Biochemist: The target is 2-amino-4-hydroxy-6-hydroxymethyldihydropteridine pyrophosphokinase from Idiomarinaceae.

Target sequence: MRYLCSLGSNLQAAFNIERAQQALAQLPGQLYTSAVIKTKPVAIDTDNDFLNALFIIDTPLNATQLKQYFNAIEIAQGRDRDDPRCSEKDRPIDIDILSDDIHDNRQVPDYLQALYQDFYAAIKTQLGASCA

Starting nanobody, numbered sequentially along its chain: QVQLVESGGGLVQAGGSLRLSCAASGSIIFVLEAGWYRQAPGKERELVAAINFADRINYADSVKGRFTISRDNAKNTVYLQMNSLKPEDTAVYYCNFKGFSESDGDYDVGEYWGKGTPVTVSS

Structure prediction before any mutation:
């Protein structure tokens, strides 16, 4: 099953995105990653820019199992229930399933649409060529 | 089946050192966190040290500065270097792995335990 997903960070963003991509690469199946782009928060007044990426994961996992994996990564990278210094605003990594149809951009947020088009164009021949 | 193989326990004099190893094998797909717990006679099992895949480490207060946890992802192995050992460190030490595993076509977050390795620190 192929899933189109998003990956974002606003705290130690380059480091946290790289760590998350390493964990995602351990999933059964094939991982395809986009370039990482810098975006400004639109709805939140913050000094920190976001780094964002898209990825496609072709995996035997269903959506529920995949979400469990993503939640475990997010917890391991940012959530420490026993650390009183942990802020509710800290989002070292956010990982979301956008769609189970990689050809459909309707669920891609507006600020990632240009990234999606470049990403999809770059990989669509690879996805067709892997059909054996 | 996930299997955890512990080694490195034994008898040591106070002030001495031991290095524990624990390797995971079998159907574990990804190790989210690995660590060591211990249980002394008549006491509950307690966390000693844990390290997650993002290299965040948690130590029990009683071992900070004396024990060091590390991991080798290529070998699915976690290590515990125990220095300046005290008689109160005497316990059975258990390896613990949390991760994604496969069972009968299903994937889930699982928790796995070793059989334990005894450590005795003599005065």

Structural biologist: The structures and binding effects are all predictions, not measurements, and may be mistaken.

Biochemist: What does F to M at position 100, in the binder's CDR3, do?

Structural biologist: The starting design has no reliable placement on the target, so F100 has no contacts to describe. Computed binding goes up, and this variant becomes the reference, the best design so far, on which further substitutions are made. M100 rests against target L27, P28, L61 and Y69. Its flexible side chain may adapt well to this largely nonpolar patch.

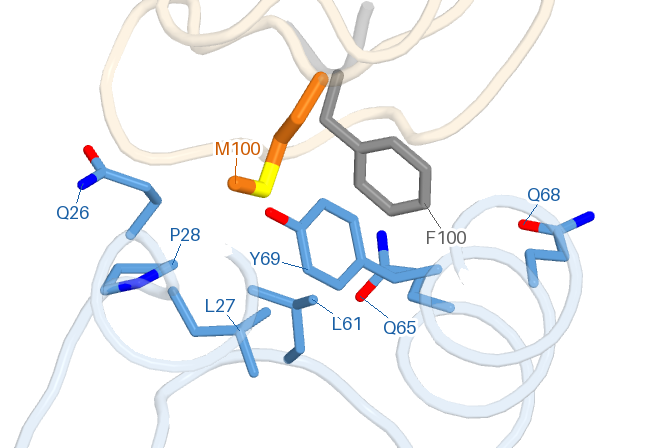
F to M at position 100, with the old side chain gray, the new one orange, and target residues including L27, P28, L61 and Y69 blue. In every panel, a dashed line is a polar contact in that particular model; the discussion ignores those that don't recur across predictions.

Biochemist: What about I to L at position 29 with L to F at position 32, both in CDR1?

Structural biologist: I29 has no consistent partner, while L32 touches target Y69. The variant scores far below the reference and cannot be placed reliably. The loop may fit differently, but neither substitution can be blamed alone.

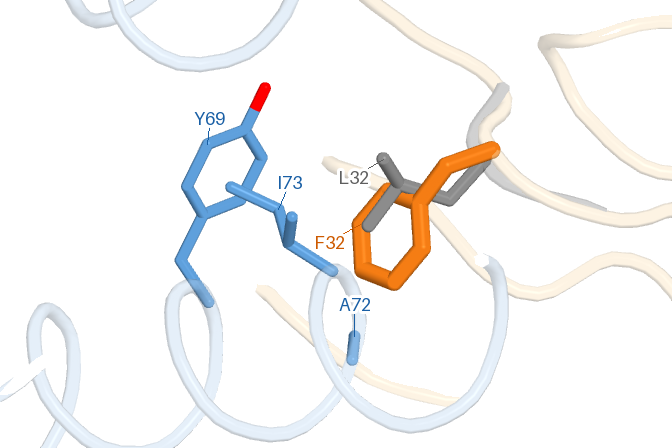
L to F at position 32, overlaid on the reference pose beside target Y69, A72 and I73.

Biochemist: And R to T at position 56 with Y to T at position 107?

Structural biologist: R56, in CDR2, only grazes target A76 and Q77. Y107, in CDR3, lies against target P28, P60 and L61, and its backbone hydrogen-bonds to target Q65. Computed binding goes down sharply, leaving no dependable pose. Threonine probably cannot cover the surface that the ring does, though position 56 may contribute.

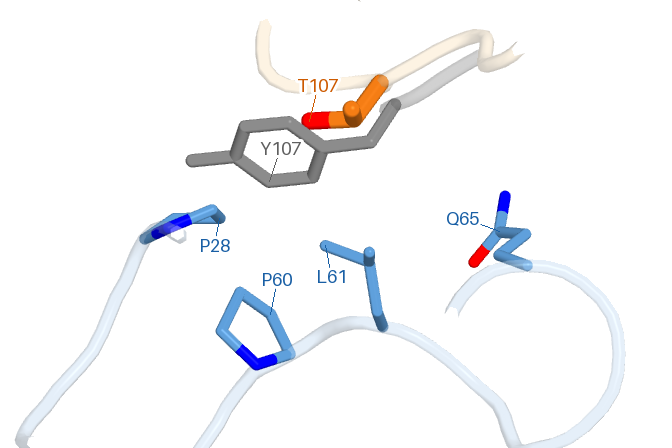
Y to T at position 107, overlaid on the reference pose beside target P28, P60, L61 and Q65.

Biochemist: Suppose R to T at position 56 comes with V to H at position 109.

Structural biologist: R56 again just brushes the target, and V109, in CDR3, sits against target Q68 and Y69. This pair scores below the reference, and its placement is uncertain. A polar imidazole may suit that spot less than valine does, but the threonine could also be responsible.

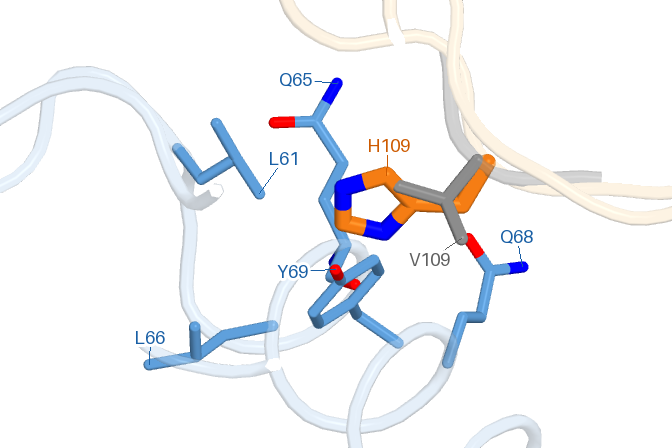
V to H at position 109, overlaid on the reference pose near target Q65, Q68 and Y69.

Biochemist: How does F to P at position 30 fare with Y to V at position 107?

Structural biologist: F30, in CDR1, contacts target Q26 and Y69, and Y107 covers target P28, P60 and L61. Computed binding goes down a long way, and no clear pose emerges. Two aromatic surfaces disappear at once, and proline restricts the backbone, so several causes are plausible.

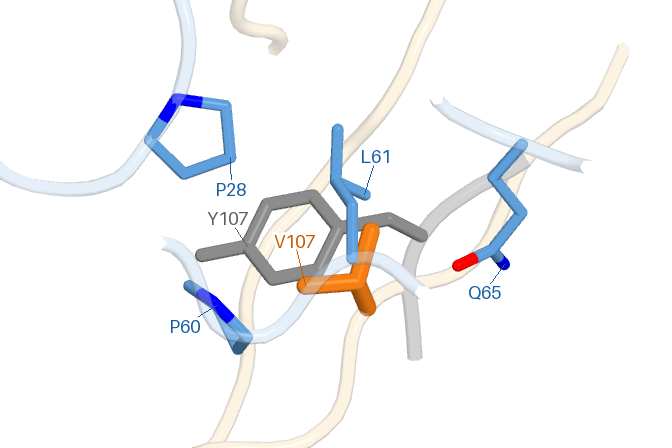
Y to V at position 107, with target P28, P60, L61 and Q65.

Biochemist: What about F to M at position 30 with Y to F at position 107?

Structural biologist: The same two rings are replaced, one beside target Q26 and Y69, the other beside target P28, P60 and L61. The variant scores far below the reference, without a trustworthy pose. Nonpolar character alone seems insufficient. The ring at 30, the hydroxyl at 107, or both may matter.

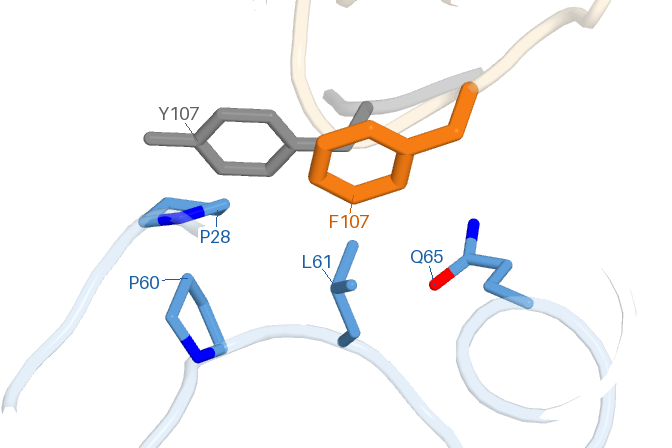
Y to F at position 107, with target P28, P60, L61 and Q65.

Biochemist: What happens with N to I at position 52, in CDR2?

Structural biologist: N52 touches target A76 and hydrogen-bonds to its backbone. Computed binding is about level, so the reference keeps asparagine. I52 still touches A76 but cannot make that bond. Elsewhere, binder L32 gains target I73, and binder M100 loses target L61. The gains and losses may simply cancel.

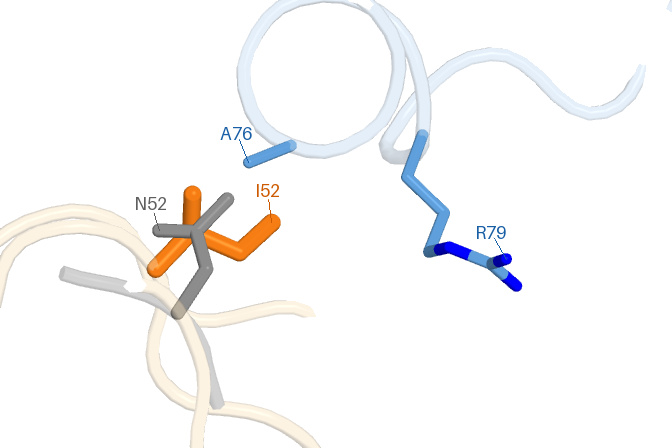
N to I at position 52, with target A76 and R79.

Biochemist: And V to I at position 109?

Structural biologist: V109 leans on target Q68 and Y69. The variant scores about the same as the reference and is not carried forward. I109 keeps both partners and also reaches target Q65. There appears to be room for the extra carbon, but little to gain from it.

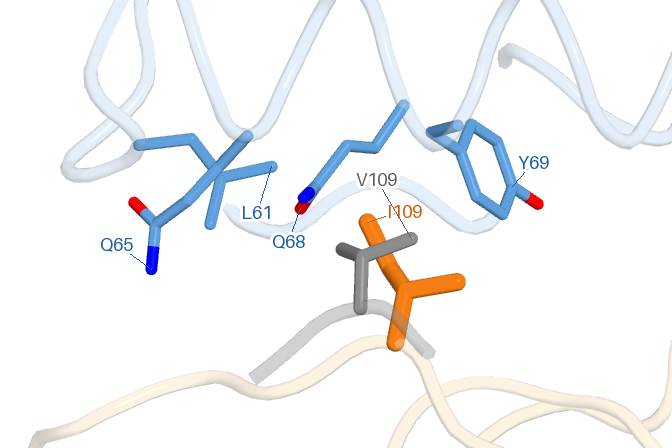
V to I at position 109, with target L61, Q65, Q68 and Y69.

Biochemist: How about L to F at position 32 with F to Y at position 53?

Structural biologist: L32 touches target Y69, and F53, in CDR2, lies across the target's helical residues A23, I73, A76 and Q77. Computed binding goes up greatly, and both substitutions join M100 in the new reference. F32 contacts target A72 as well as Y69. Y53 gives up I73, keeps its other partners and adds a hydrogen bond to Q77. Broader packing and the new bond plausibly explain the gain, though their shares cannot be separated. It comes even though binder N52 stops packing against target A76 and binder M100 loses target L27 and L61.

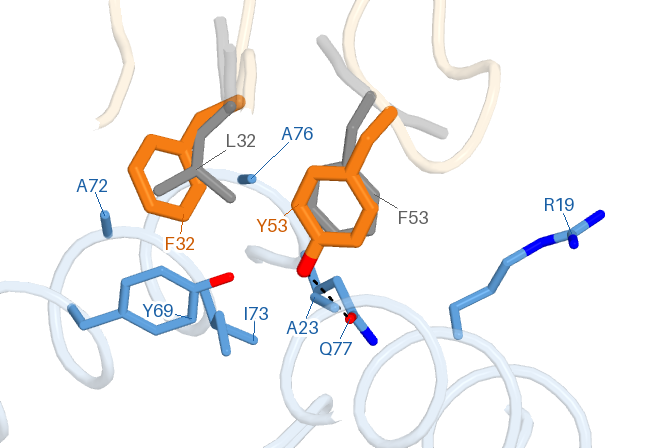
L to F at position 32 and F to Y at position 53, near target A23, Y69, A72, A76 and Q77.

Biochemist: From there, what does F to N at position 32 do with Y to F at position 107?

Structural biologist: F32 covers target Y69 and A72, while Y107 still meets target P28, P60 and L61, with its backbone bonded to Q65. The pair scores far below the reference and has no settled placement. Small, polar asparagine probably replaces the ring poorly, and the missing hydroxyl at 107 may also count.

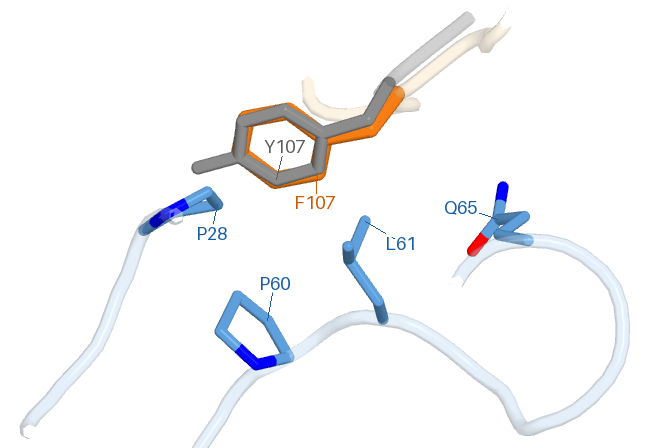
Y to F at position 107, beside target P28, P60, L61 and Q65.

Biochemist: What about Y to M at position 53 alone?

Structural biologist: Y53 contacts target A23, A76 and Q77, hydrogen-bonding to the last. Computed binding goes down steeply. The nanobody shifts, putting M53 against target P28, L61 and Y69, and binder F30 loses a contact with target A23. This suggests that the tyrosine's ring and hydroxyl help hold CDR2 in place on the helices.

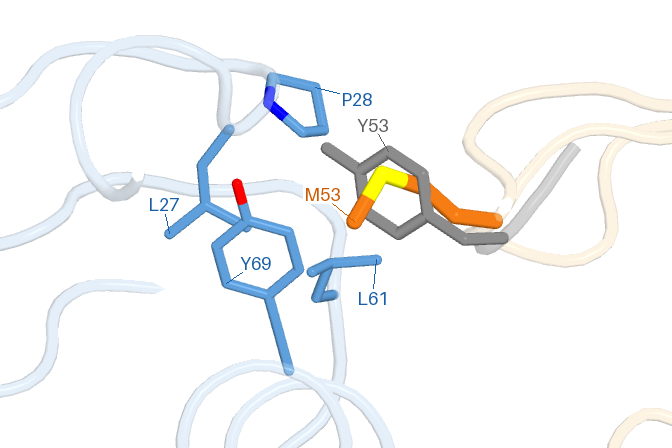
Y to M at position 53, with the earlier binder overlaid on the variant's pose beside target L27, P28, L61 and Y69.

Biochemist: And R to Y at position 56 with M to F at position 100?

Structural biologist: In the current reference, R56 touches target D80 and M100 touches target Y69. This variant scores above the reference and replaces it. Y56 lies against target F15 and Q77 and hydrogen-bonds to N16, while F100 spans target P28, L61 and Y69. Either ring could supply the gain. Position 100 is now back to its starting residue, so its preference may depend on the rest of the interface.

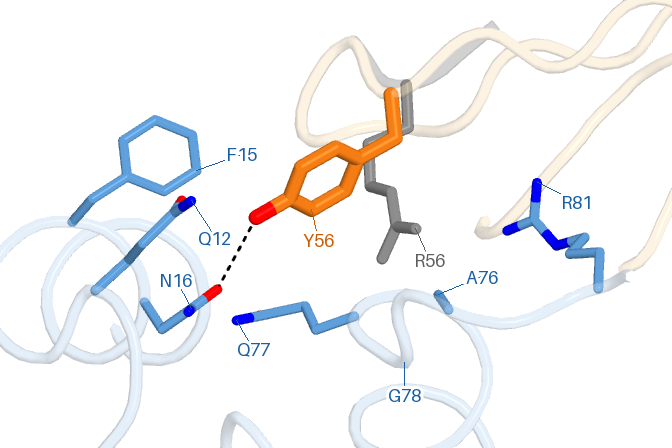
R to Y at position 56, near target F15, N16 and Q77.

Biochemist: What follows from Y to W at position 53 with F to H at position 100?

Structural biologist: Y53 now contacts target R19, A23, A76 and Q77, still bonding to Q77, and F100 covers target P28, L61 and Y69. Computed binding goes far down, and the pose is unresolved. Tryptophan is bulkier and lacks the hydroxyl, while histidine brings polarity to a greasy patch. Either might disturb the fit.

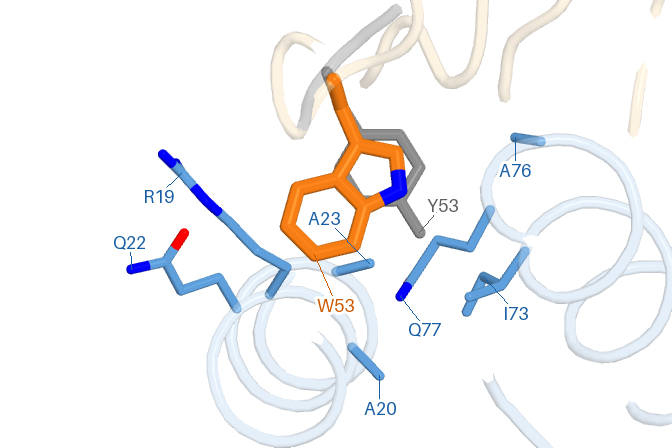
Y to W at position 53, near target R19, A23, A76 and Q77.

Biochemist: How does F to Y at position 30 fare with Y to F at position 56?

Structural biologist: F30 sits against target A23 and Q26. Y56 meets target F15 and Q77 and bonds to N16. The variant scores far below the reference. Y30 keeps the same partners, but F56 retains only Q77. That points toward the lost hydroxyl at 56, although a cost from the added one at 30 cannot be excluded.

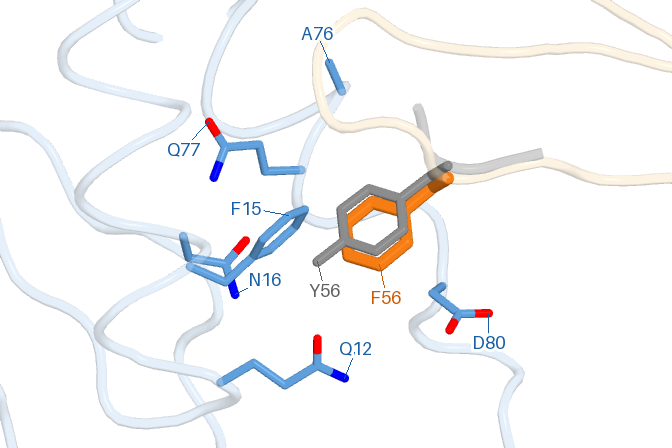
Y to F at position 56, near target F15, N16 and Q77.

Biochemist: What about E to Y at position 33, in CDR1?

Structural biologist: E33 makes no persistent contact with the target. Computed binding goes down, even though Y33 reaches target R79. The contacts do not explain this. One possibility is that glutamate's negative charge helps at a distance from that arginine.

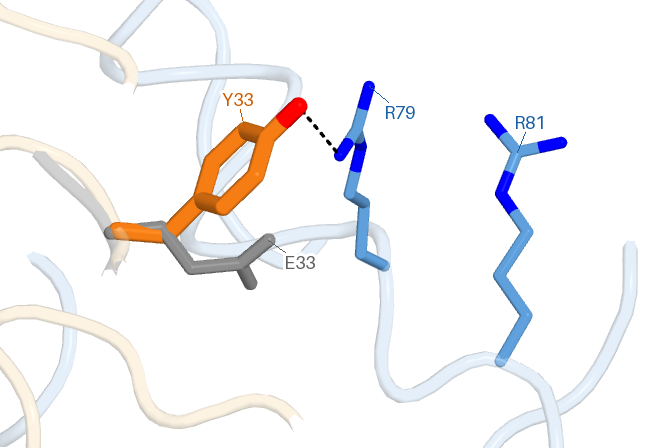
E to Y at position 33, with target R79 and R81.

Biochemist: And F to L at position 32 with Y to S at position 107?

Structural biologist: F32 rests on target Y69 and A72, and Y107 on target P28, P60 and L61. The result scores far below the reference, with no reliable placement. Both substitutions trade a ring for something smaller, so lost packing at either site is a likely cause.

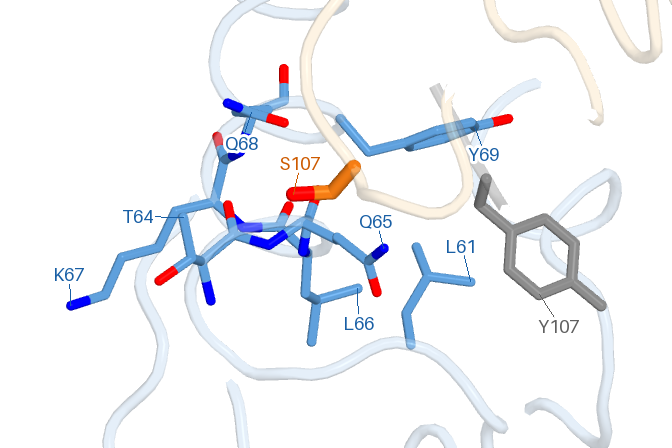
Y to S at position 107, overlaid on the reference pose near target L61, Q65 and Y69.

Biochemist: Which design comes out best overall?

Structural biologist: The one carrying L to F at position 32, F to Y at position 53 and R to Y at position 56, with the original F100 restored. It scores far above the start, and its interface is predicted with confidence.

Its sequence is: QVQLVESGGGLVQAGGSLRLSCAASGSIIFVFEAGWYRQAPGKERELVAAINYADYINYADSVKGRFTISRDNAKNTVYLQMNSLKPEDTAVYYCNFKGFSESDGDYDVGEYWGKGTPVTVSS

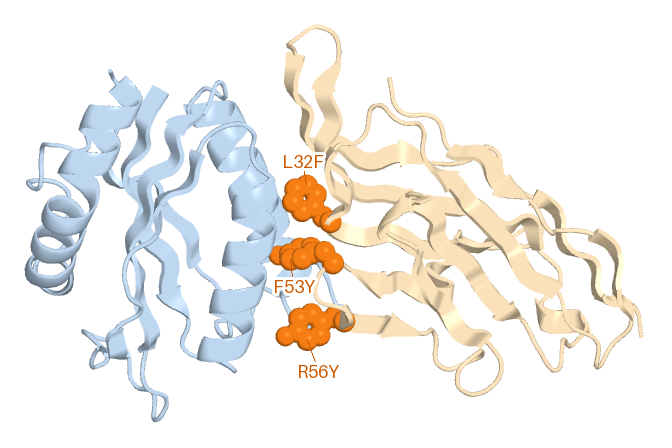
The whole final complex, with the target pale blue, the binder pale orange and side chains that differ from the start as orange spheres.

Biochemist: So what does this target want from a binder?

Structural biologist: The predictions favor aromatic side chains from all three binder loops. In CDR2 they favor tyrosines that both pack and hydrogen-bond: Y53 against target R19, A23 and A76 with a bond to Q77, and Y56 against target F15 and Q77 with a bond to N16. In CDR1 they favor F30 on target A23 and Q26, and F32 on target Y69 and A72, at least alongside binder Y53. In CDR3, F100 and Y107 cover the nonpolar patch around target P28 and L61, with methionine also serving at 100 in an earlier setting. Binder N52 and V109 each accept isoleucine without a clear gain.

The predictions disfavor methionine at 53 and tyrosine at 33. With less certainty, because these substitutions come in pairs, they also argue against tryptophan at 53, threonine at 56, histidine at 100 or 109, removing the hydroxyl at 56 or 107, and giving up the rings at 30, 32 or 107.